The target is a DUF1684 domain-containing protein from Cytophagales, and its sequence, which may be one domain of the full protein, is: MSYFPADLAYRVDARLEPFADKTQKMVVQLSDGSEEVYEKYAHAVFSLGGDIHRLLIVKQKENFSILFKDATSGHETYGGGRYIDLEPANMTGNQVIIDFNAAYNPYCAYNPNYACPLPPAENTLSIPVKAGERYVEH
The starting binder, a designed miniprotein of 80 residues, is: SVEEDIKNFLQFMAYNPDLRSKFEARRNLLRLFIILGLSEEEFEEFVKEHGIDFSNLSYEDWKEIMEKLKKFYEEIKKKR

Co-folded model of the target and the binder:
Amino acid sequence: MSYFPADLAYRVDARLEPFADKTQKMVVQLSDGSEEVYEKYAHAVFSLGGDIHRLLIVKQKENFSILFKDATSGHETYGGGRYIDLEPANMTGNQVIIDFNAAYNPYCAYNPNYACPLPPAENTLSIPVKAGERYVEH
Amino acid sequence: SVEEDIKNFLQFMAYNPDLRSKFEARRNLLRLFIILGLSEEEFEEFVKEHGIDFSNLSYEDWKEIMEKLKKFYEEIKKKR
């Protein structure tokens, strides 16, 4: 396991944009070619690197997650993307803190026999997120 | 090495106090087992054997768990 140095610039305040239709779902592709259905919970809107970004927050049972890629994916970080887990209690208002320093690699980065959800295409940030867990393919 | 992975896990937990909480504590330990090439069955065995309660683990609790994990890993390695 390897991590970037902690950097407060990658801890952002995001505004939650809920969906009008609370029943929206999406099909998430898994690394083994299978599929899973996730609930679409909200978009998180935040500023990073001088630009405005959006990430979809998905829900499965009581678990809220952001599955994302960025410009480091496949280079300094895992090519299959990374995850950030969000606590439900921190999303009862119209804001949430997204701490990219807590971004972590899926199980598949270390054991390819695991089937791991892949980030949806909309959750690809165009900027490098040099925070959280690193990965160098060997 | 197992020693390097444990060291890096403890460093990550020291930075991220929210990851030491019950919300993610179990998942983070399971992820370490996967990194070490251990199975989910071995994870469940370890948790049961040591009576690990994931609620409100301190950094010192994690250090103790890592010492137990290193011993457990060496025992499993001998069996394989």
């Amino acid at each position: 396991m390897s991590y970037f140095p902690a950097d407060l610039a990658y801890r952002v305040d995001a505004r939650l944009e809920p969906f009008a239709d609370k029943t929206q779902k999406m099909v998430v592709q898994l690394s083994d070619g299978s599929e899973e259905v996730y609930e679409k919970y909200a978009h998180a809107v935040f500023s990073l690197g001088g630009d405005i970004h959006r990430l979809l927050i998905v829900k499965q049972k009581e678990n809220f997650s952001i599955l994302f890629k960025d410009a480091t994916s496949g280079h300094e970080t895992y090519g299959g993307g990374r995850y950030i887990d969000l606590e439900p209690a921190n999303m009862t208002g119209n804001q949430v803190i997204i701490d990219f320093n807590a971004a972590y690699n899926p199980y598949c980065a270390y054991n390819p026999n695991y089937a791991c959800p892949l980030p949806p295409a909309e959750n690809t940030l165009s900027i490098p997120v040099k925070a959280g867990e690193r990965y160098v393919e060997h | 090495s197992v020693e390097e992975d444990i060291k890096n896990f403890l460093q990550f937990m020291a930075y991220n106090p929210d990851l030491r909480s019950k919300f993610e504590a179990r998942r983070n330990l399971l992820r370490l087992f996967i990194i070490l090439g251990l199975s989910e069955e071995e994870f469940e065995e370890f948790v049961k054997e040591h009576g690990i309660d994931f609620s409100n683990l301190s950094y010192e609790d994690w250090k103790e768990i890592m010492e137990k994990l290193k011993k457990f890993y060496e025992e499993i390695k001998k069996k394989r």
Every structure and every binding outcome described here is computed by structure-based prediction; nothing has been measured.

Once Arg27Val is in the sequence, affinity is predicted to be lower. Arg27 sits on the binder's second helix, where it forms a salt bridge with the target's Asp85 and a hydrogen bond with the target's Tyr104. The model doesn't settle on a reliable placement for the mutant, so we can't read Val27's contacts. A likely reason for the drop is that valine has neither the charge nor the polarity to replace those two interactions. The starting design remains the baseline.

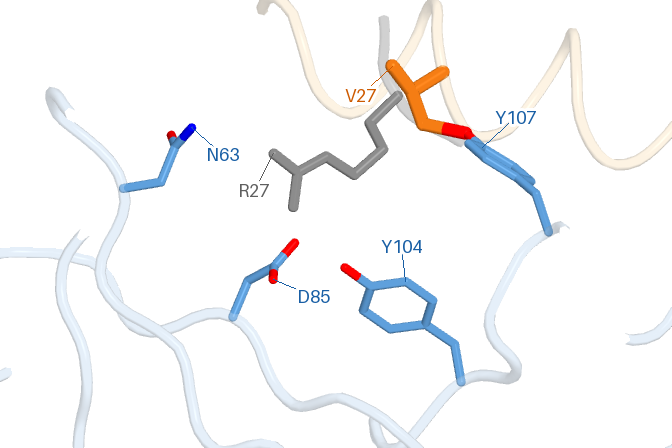
Close-up of Arg27Val, with the old side chain in gray, the new one in orange, and the target's Asn63, Asp85, Tyr104 and Tyr107 in blue. Here and below, any dashes link polar atoms that lie close in one sampled model; only those that persist from model to model count as bonds in the text.

Next we look at a double mutant, Phe9Tyr with Arg31Tyr, and the predicted call is that it reduces binding. Phe9, on the first helix, packs against the target's Met1. Arg31, on the second, hydrogen-bonds to the target's Tyr3, stacks against its Tyr104 and Tyr107, and pairs with the negative charge of its Glu133. The mutant's pose is too uncertain to interpret. Tyrosine can't supply a positive charge for Glu133, which may matter, but the two edits can't be separated here. The baseline is unchanged.

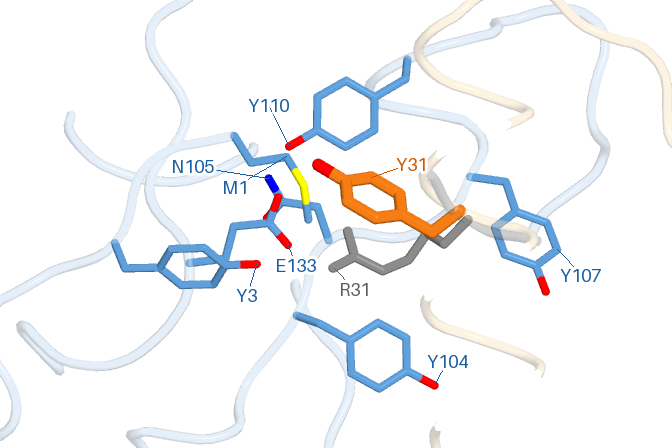
Arg31Tyr laid onto the earlier design's pose, with the target's Met1, Tyr3, Tyr104, Asn105, Tyr107, Tyr110 and Glu133.

Consider Glu24His together with Ile34Thr. Relative to the baseline, the binder's affinity for the target is predicted to be lowered. Glu24 lies in the loop before the second helix, against the target's Asp85, an awkward neighbor because both are negative. Ile34, on the second helix, packs on the target's Tyr107 and Tyr114. No dependable contacts emerge for His24 or Thr34. Threonine is smaller and more polar than isoleucine, so weaker packing is a plausible cause, though the pair doesn't tell us which edit does the harm. Neither is kept.

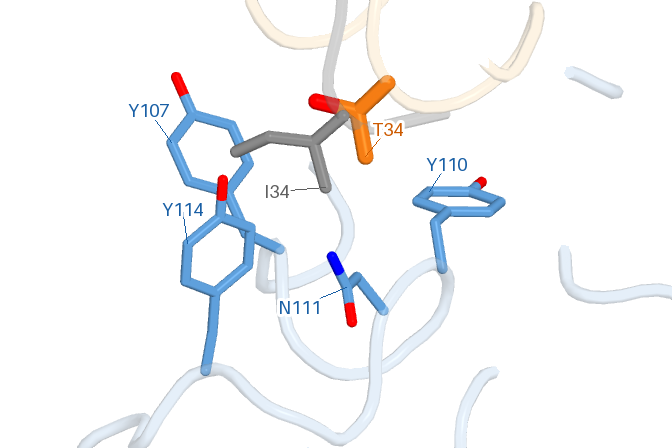
Close-up of Ile34Thr beside the target's Tyr107, Tyr110, Asn111 and Tyr114.

For the triple mutant Asp5Arg, Arg27Tyr and Glu40Gln, the modelled binding outlook is negative. In the baseline, Asp5 on the first helix hydrogen-bonds to the backbone of the target's Met1, Arg27 engages Asp85 and Tyr104, and Glu40 on the third helix hydrogen-bonds to and packs on the target's Tyr114. The new side chains have no trustworthy placement. Losing the positive charge opposite Asp85 is one possible contributor among three edits. We go back to the baseline.

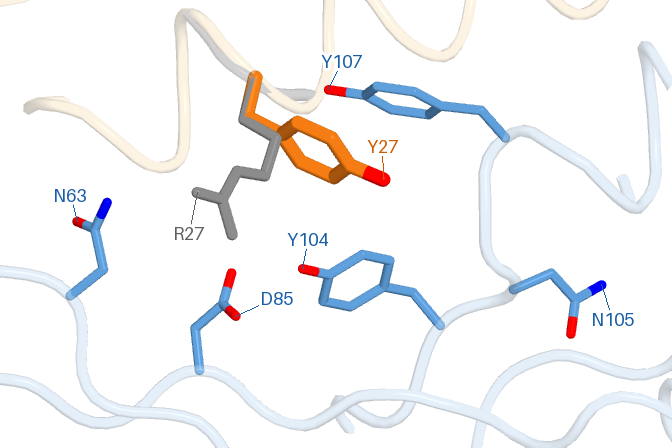
Arg27Tyr laid onto the earlier design's pose, with the target's Asn63, Asp85, Tyr104, Asn105 and Tyr107.

With Phe12Trp and Arg31Tyr in place, predicted binding falls. Phe12 is on the first helix, packed on the target's Tyr3 and Ala102; Arg31 holds the tyrosines and Glu133 as before. Again the model gives no clear pose for the mutant. The Arg31 edit removes the partner of Glu133, which could account for the loss, but Trp12 can't be judged in this company. Both edits are dropped.

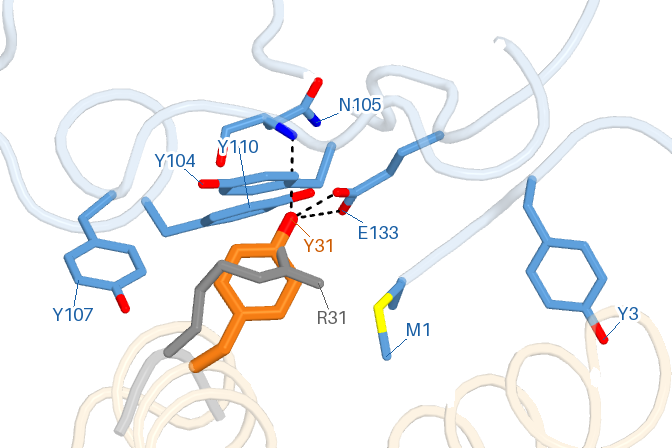
Close-up of Arg31Tyr with the target's Met1, Tyr3, Tyr104, Asn105, Tyr107, Tyr110 and Glu133.

Now take Phe23Tyr with Arg27Met: this binder is predicted to hold the target more loosely. Phe23, in the loop before the second helix, packs across the target's Asp85, Leu86, Glu87 and Pro88, while Arg27 makes its salt bridge nearby. The mutant's contacts can't be read with confidence. Methionine, like valine, is uncharged and can't pair with Asp85, so that loss may contribute; the part played by Tyr23 stays open. The baseline still stands.

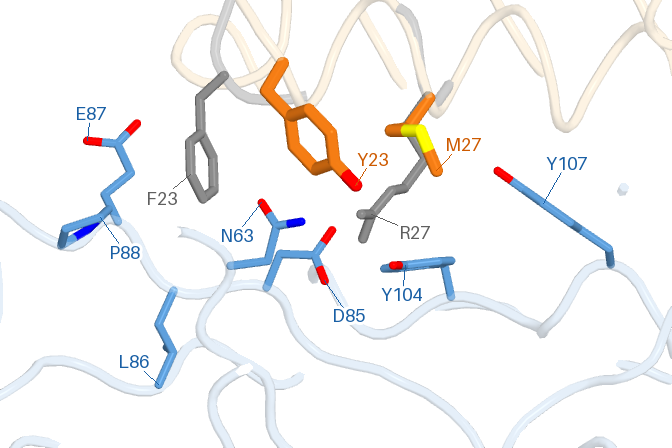
Phe23Tyr and Arg27Met laid onto the earlier design's pose, with the target's Asn63, Asp85, Leu86, Glu87, Pro88, Tyr104 and Tyr107.

Once Phe12Trp and Ile35Val are in the sequence, affinity is predicted to be higher. Trp12 keeps Phe12's packing on the target's Tyr3 and Ala102, then adds packing on Tyr104 and a hydrogen bond to the backbone of Asn101. Val35, on the second helix, still packs on the target's Met1 and Tyr110, just as Ile35 did. Tryptophan's larger, partly polar aromatic ring probably helps, although the edits arrive as a pair. Nearby, the binder's Asn8 now packs on Tyr3 and Arg27 on Tyr107. Both edits go into the new baseline.

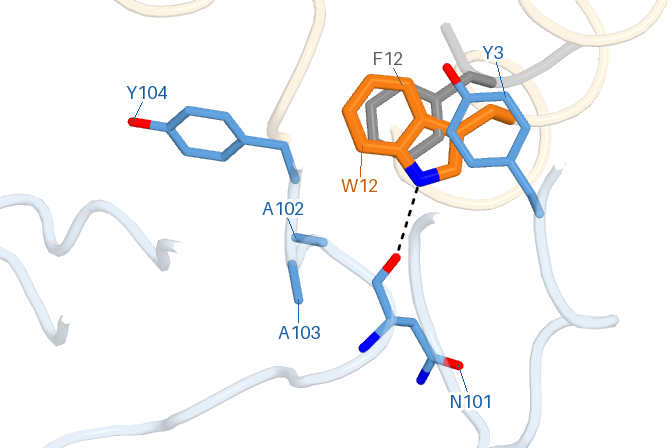
Close-up of Phe12Trp with the target's Tyr3, Asn101, Ala102, Ala103 and Tyr104.

We turn to Asn28Gln, and the predicted call is that it enhances binding. Asn28 is on the second helix and has no lasting contact with the target; Gln28, one carbon longer, only grazes the target's Tyr104. Elsewhere, the binder's Ser21 gains a hydrogen bond to the target's Glu87, while Arg27 loses its hydrogen bond to Tyr104. These small, opposing changes don't really explain the gain. Gln28 joins the baseline.

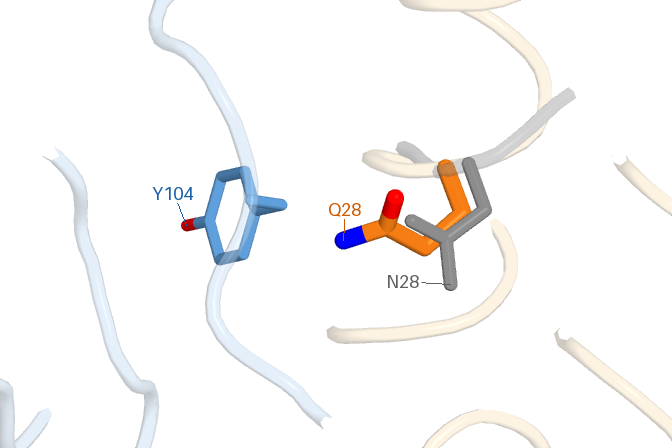
Close-up of Asn28Gln beside the target's Tyr104.

Consider Arg31Asn. Relative to the baseline, predicted affinity for the target is greatly lowered. Arg31 now packs on the target's Tyr104 and Tyr107 and keeps its salt bridge with Glu133. For Asn31 the model offers no reliable pose. This edit stands alone, so the large drop belongs to position 31. Asparagine is shorter and uncharged, and probably can't both cover the tyrosines and balance Glu133. Arg31 is restored.

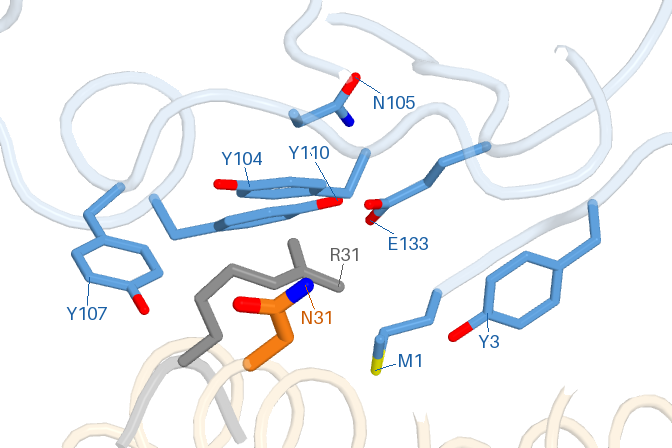
Close-up of Arg31Asn with the target's Met1, Tyr3, Tyr104, Asn105, Tyr107, Tyr110 and Glu133.

For Asn8Lys, Lys22Glu and Arg27Lys together, the expected binding outlook is negative. Asn8, on the first helix, loses its hydrogen bond to the backbone of the target's Met1 when it becomes lysine, though Lys8 packs on Met1 and Tyr3. Residue 22, in a loop, has no steady contact before or after. Lys27 keeps the salt bridge with Asp85 and the packing on Tyr104 and Tyr107, and regains a hydrogen bond to Tyr104. The lost bond at position 8 may weigh most, but the binder's Glu40 also loses its hydrogen bond to Tyr114, and the edits aren't separated. None is carried forward.

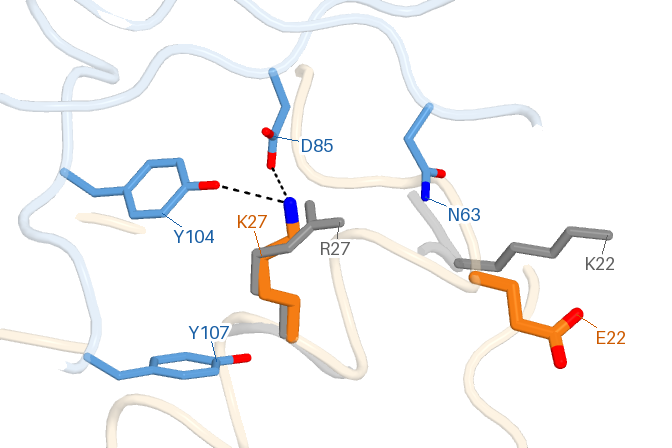
Close-up of Arg27Lys and Lys22Glu with the target's Asn63, Asp85, Tyr104 and Tyr107.

With Trp12Phe in place, predicted binding falls. This edit takes position 12 back to its original residue, by itself. Phe12 still packs on the target's Tyr3 and Ala102, but the packing on Tyr104 and the hydrogen bond to the backbone of Asn101 disappear. The smaller, nonpolar ring is the likely reason, and the result supports a helpful role for tryptophan here. The binder's Ser21 also loses its bond to Glu87, while Arg31 gains one to Tyr3. Trp12 stays in the baseline.

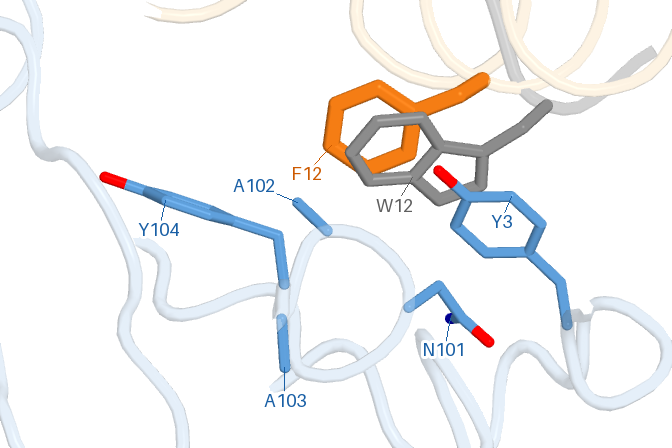
Close-up of Trp12Phe with the target's Tyr3, Asn101, Ala102, Ala103 and Tyr104.

As for Arg31Trp on this binder, the model expects it to bind the target much more loosely. The edit swaps a long, charged side chain for a bulky aromatic one, at the spot where Arg31 covers the target's Tyr104 and Tyr107 and pairs with Glu133. Trp31 has no dependable pose. An aromatic ring might seem at home among tyrosines, but it brings no positive charge for Glu133, which probably hurts. Arginine remains.

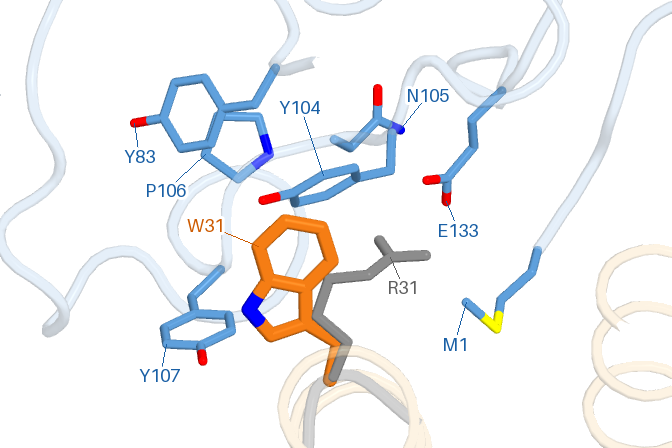
Arg31Trp laid onto the earlier design's pose, with the target's Met1, Tyr83, Tyr104, Asn105, Pro106, Tyr107 and Glu133.

Once Glu24Asn and Arg27Lys are in the sequence, affinity is predicted to be higher. Asn24 keeps the packing on the target's Asp85 and adds a hydrogen bond to Glu87. Lys27 holds the salt bridge with Asp85 and hydrogen-bonds to Tyr104, but gives up its packing on Tyr107. A neutral side chain at 24 probably eases the repulsion that glutamate meets beside Asp85, although the credit can't be divided between the edits. The new baseline carries both.

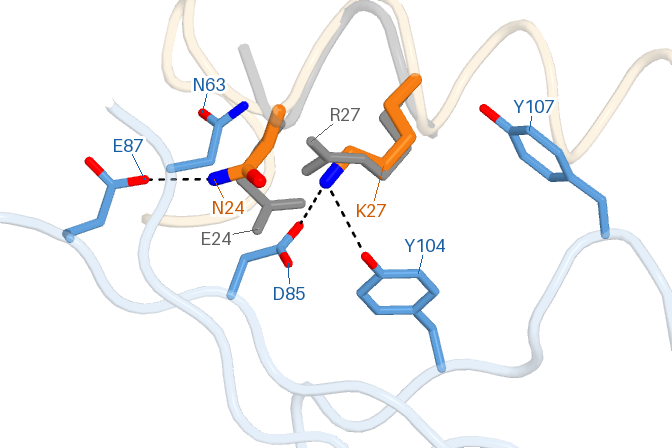
Close-up of Arg27Lys and Glu24Asn with the target's Asn63, Asp85, Glu87, Tyr104 and Tyr107.

We look now at Asn8Lys with Arg20Lys, and the predicted call is that the pair reduces binding. Lys8 keeps the packing on the target's Tyr3 but loses the hydrogen bond to Met1's backbone. Residue 20, in a loop, touches nothing steadily in either form. The lost bond is the natural suspect, even though the binder's Asp5 now packs on Met1 and its Asp18 gains a salt bridge with the target's Arg11. Asn8 and Arg20 both return.

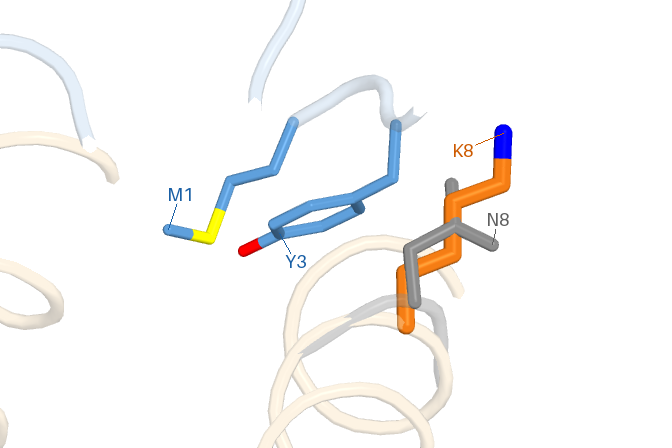
Close-up of Asn8Lys beside the target's Met1 and Tyr3.

Consider Asn16Asp and Arg31Gln. Relative to the baseline, predicted affinity is greatly lowered. Asn16, in the loop after the first helix, packs on the target's Ala102; Asp16 instead pairs with Arg11 but sits near the like-charged Asp99. Gln31 packs on Met1 and Tyr107 and hydrogen-bonds to Glu133 and to the backbone of Asn105, yet it leaves Tyr104 uncovered. Being neutral, glutamine can't form the salt bridge to Glu133, a probable part of the loss. The binder's Trp12 also lets go of Tyr104, and Asp18 of Glu87 and Asn90, so the cause is shared or unclear. The baseline is untouched.

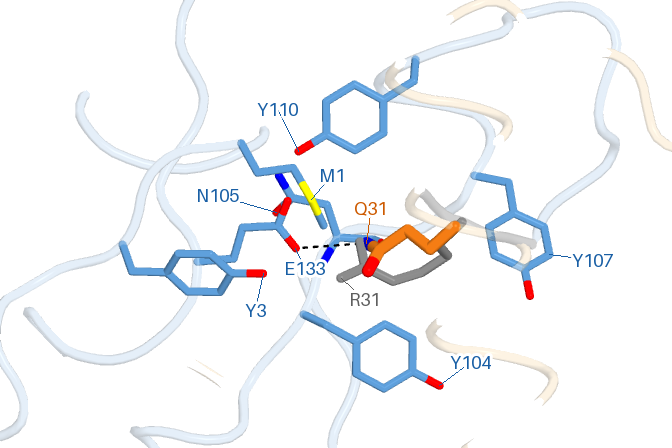
Close-up of Arg31Gln with the target's Met1, Tyr3, Tyr104, Asn105, Tyr107, Tyr110 and Glu133.

For Phe9Ala with Asn16Gln, the predicted binding outlook is strongly negative. Phe9's packing on the target's Met1 shrinks to a faint touch on Met1 and Tyr3 from Ala9, while Gln16 trades its predecessor's packing on Ala102 for a glancing contact with Asn101. The binder's Asp18 again loses Glu87 and Asn90. Alanine's small size likely leaves Met1 poorly covered, but position 16 may contribute too. Neither edit is kept.

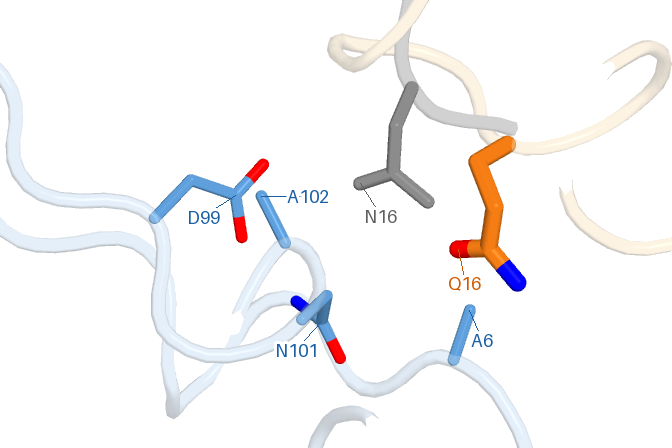
Close-up of Asn16Gln with the target's Ala6, Asp99, Asn101 and Ala102.

With Asn24Ser, Phe33Gly and Lys77Val in place, predicted binding rises. Ser24 gives up the packing on the target's Asp85 but hydrogen-bonds to both Asp85 and Glu87, which suits a small polar side chain facing two acids. Residues 33, on the second helix, and 77, on the fourth, have no steady target contact before or after, so the contacts can't say what they add. Meanwhile Lys27 loses its hydrogen bond to Tyr104, and Glu40 its bond to Tyr114. All three edits enter the baseline, with the credit undivided.

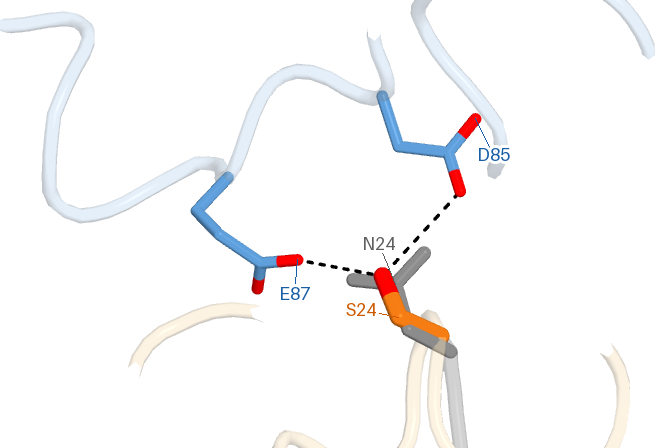
Close-up of Asn24Ser beside the target's Asp85 and Glu87.

As for Asp5Gln and Arg31Lys on this binder, the model expects much looser binding to the target. Gln5 still hydrogen-bonds to the backbone of the target's Met1. Lys31 keeps the salt bridge with Glu133 and the hydrogen bond to Asn105's backbone, and packs on Met1, Tyr107 and Tyr110, but no longer on Tyr104. If position 31 is to blame, positive charge alone isn't enough there. The binder's Asn16 and Asp18 also lose their contacts, and the edits come as a pair, so this stays tentative. Asp5 and Arg31 remain.

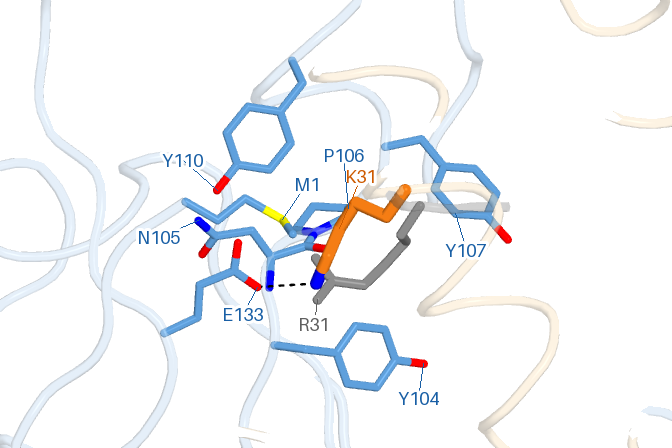
Close-up of Arg31Lys with the target's Met1, Tyr104, Asn105, Pro106, Tyr107, Tyr110 and Glu133.

Once Phe9Pro and Phe23Met are in the sequence, affinity is predicted to be much lower. Phe9 packs on the target's Met1 from the first helix, and Phe23 packs on Glu87 and Pro88 from its loop. No reliable pose emerges for either replacement. Proline tends to disrupt helices, so Pro9 may disturb more than its own contact, though Met23 can't be cleared. The baseline keeps both phenylalanines.

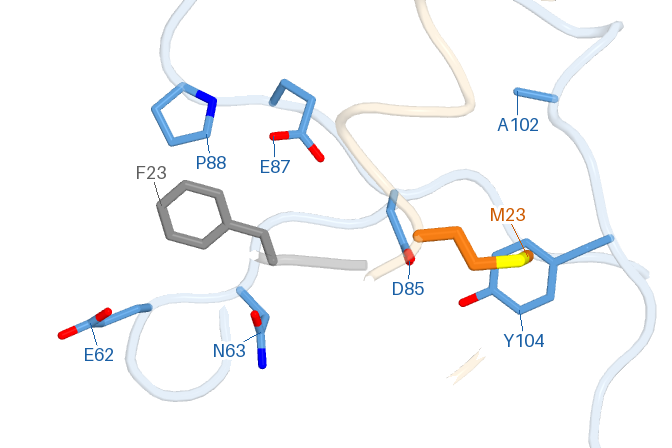
Phe23Met laid onto the earlier design's pose, with the target's Glu62, Asn63, Asp85, Glu87, Pro88, Ala102 and Tyr104.

The best design overall is therefore the mutant that brought in Ser24, Gly33 and Val77, on top of Trp12, Val35, Gln28 and Lys27. It is predicted to bind far better than the starting design, and its sequence is: SVEEDIKNFLQWMAYNPDLRSKFSARKQLLRLGIVLGLSEEEFEEFVKEHGIDFSNLSYEDWKEIMEKLKKFYEEIVKKR

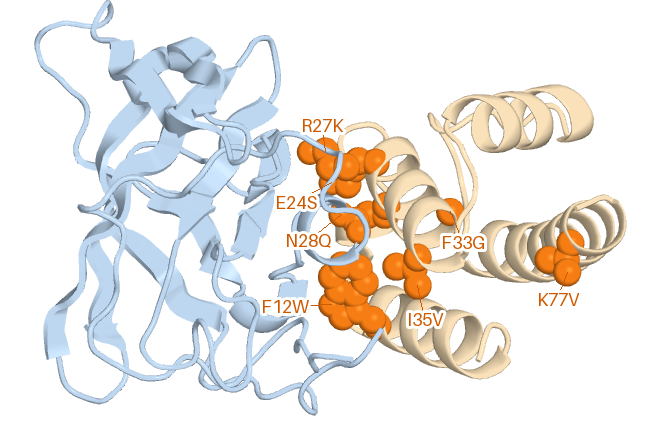
The whole final complex, with the target in pale blue, the binder in pale orange, and the side chains that differ from the start as orange spheres.

What does this target seem to want from a binder? Above all, the predictions favor arginine at position 31, where it covers the target's Tyr104 and Tyr107 and pairs with Glu133. Every replacement tried there comes with a loss, and asparagine and tryptophan each do so alone, with large drops. Position 27 needs a positive charge facing Asp85: valine loses on its own, tyrosine and methionine lose in company, and lysine appears in both a losing and a winning set, so it's acceptable rather than proven superior.

At position 12, a large aromatic side chain with some polarity is favored; going from tryptophan back to phenylalanine costs affinity by itself. At 24, beside Asp85 and Glu87, small neutral polar residues look better than glutamate, though asparagine and serine each arrive with other edits, and histidine fails alongside a change at 34.

The remaining advice is softer, because those edits were never tested alone. Keep phenylalanine at 9 against Met1 and at 23 against Glu87 and Pro88, and keep a greasy residue at 34 among the tyrosines. Keep Asp5 and Asn8, which hydrogen-bond to Met1's backbone, and Asn16 beside Ala102. Avoid extra negative charge near Asp85 and Glu87, and avoid proline within the first helix. Finally, Gln28 is favored on its own evidence, but its contacts don't tell us why, a useful reminder that a contact list explains only part of a prediction.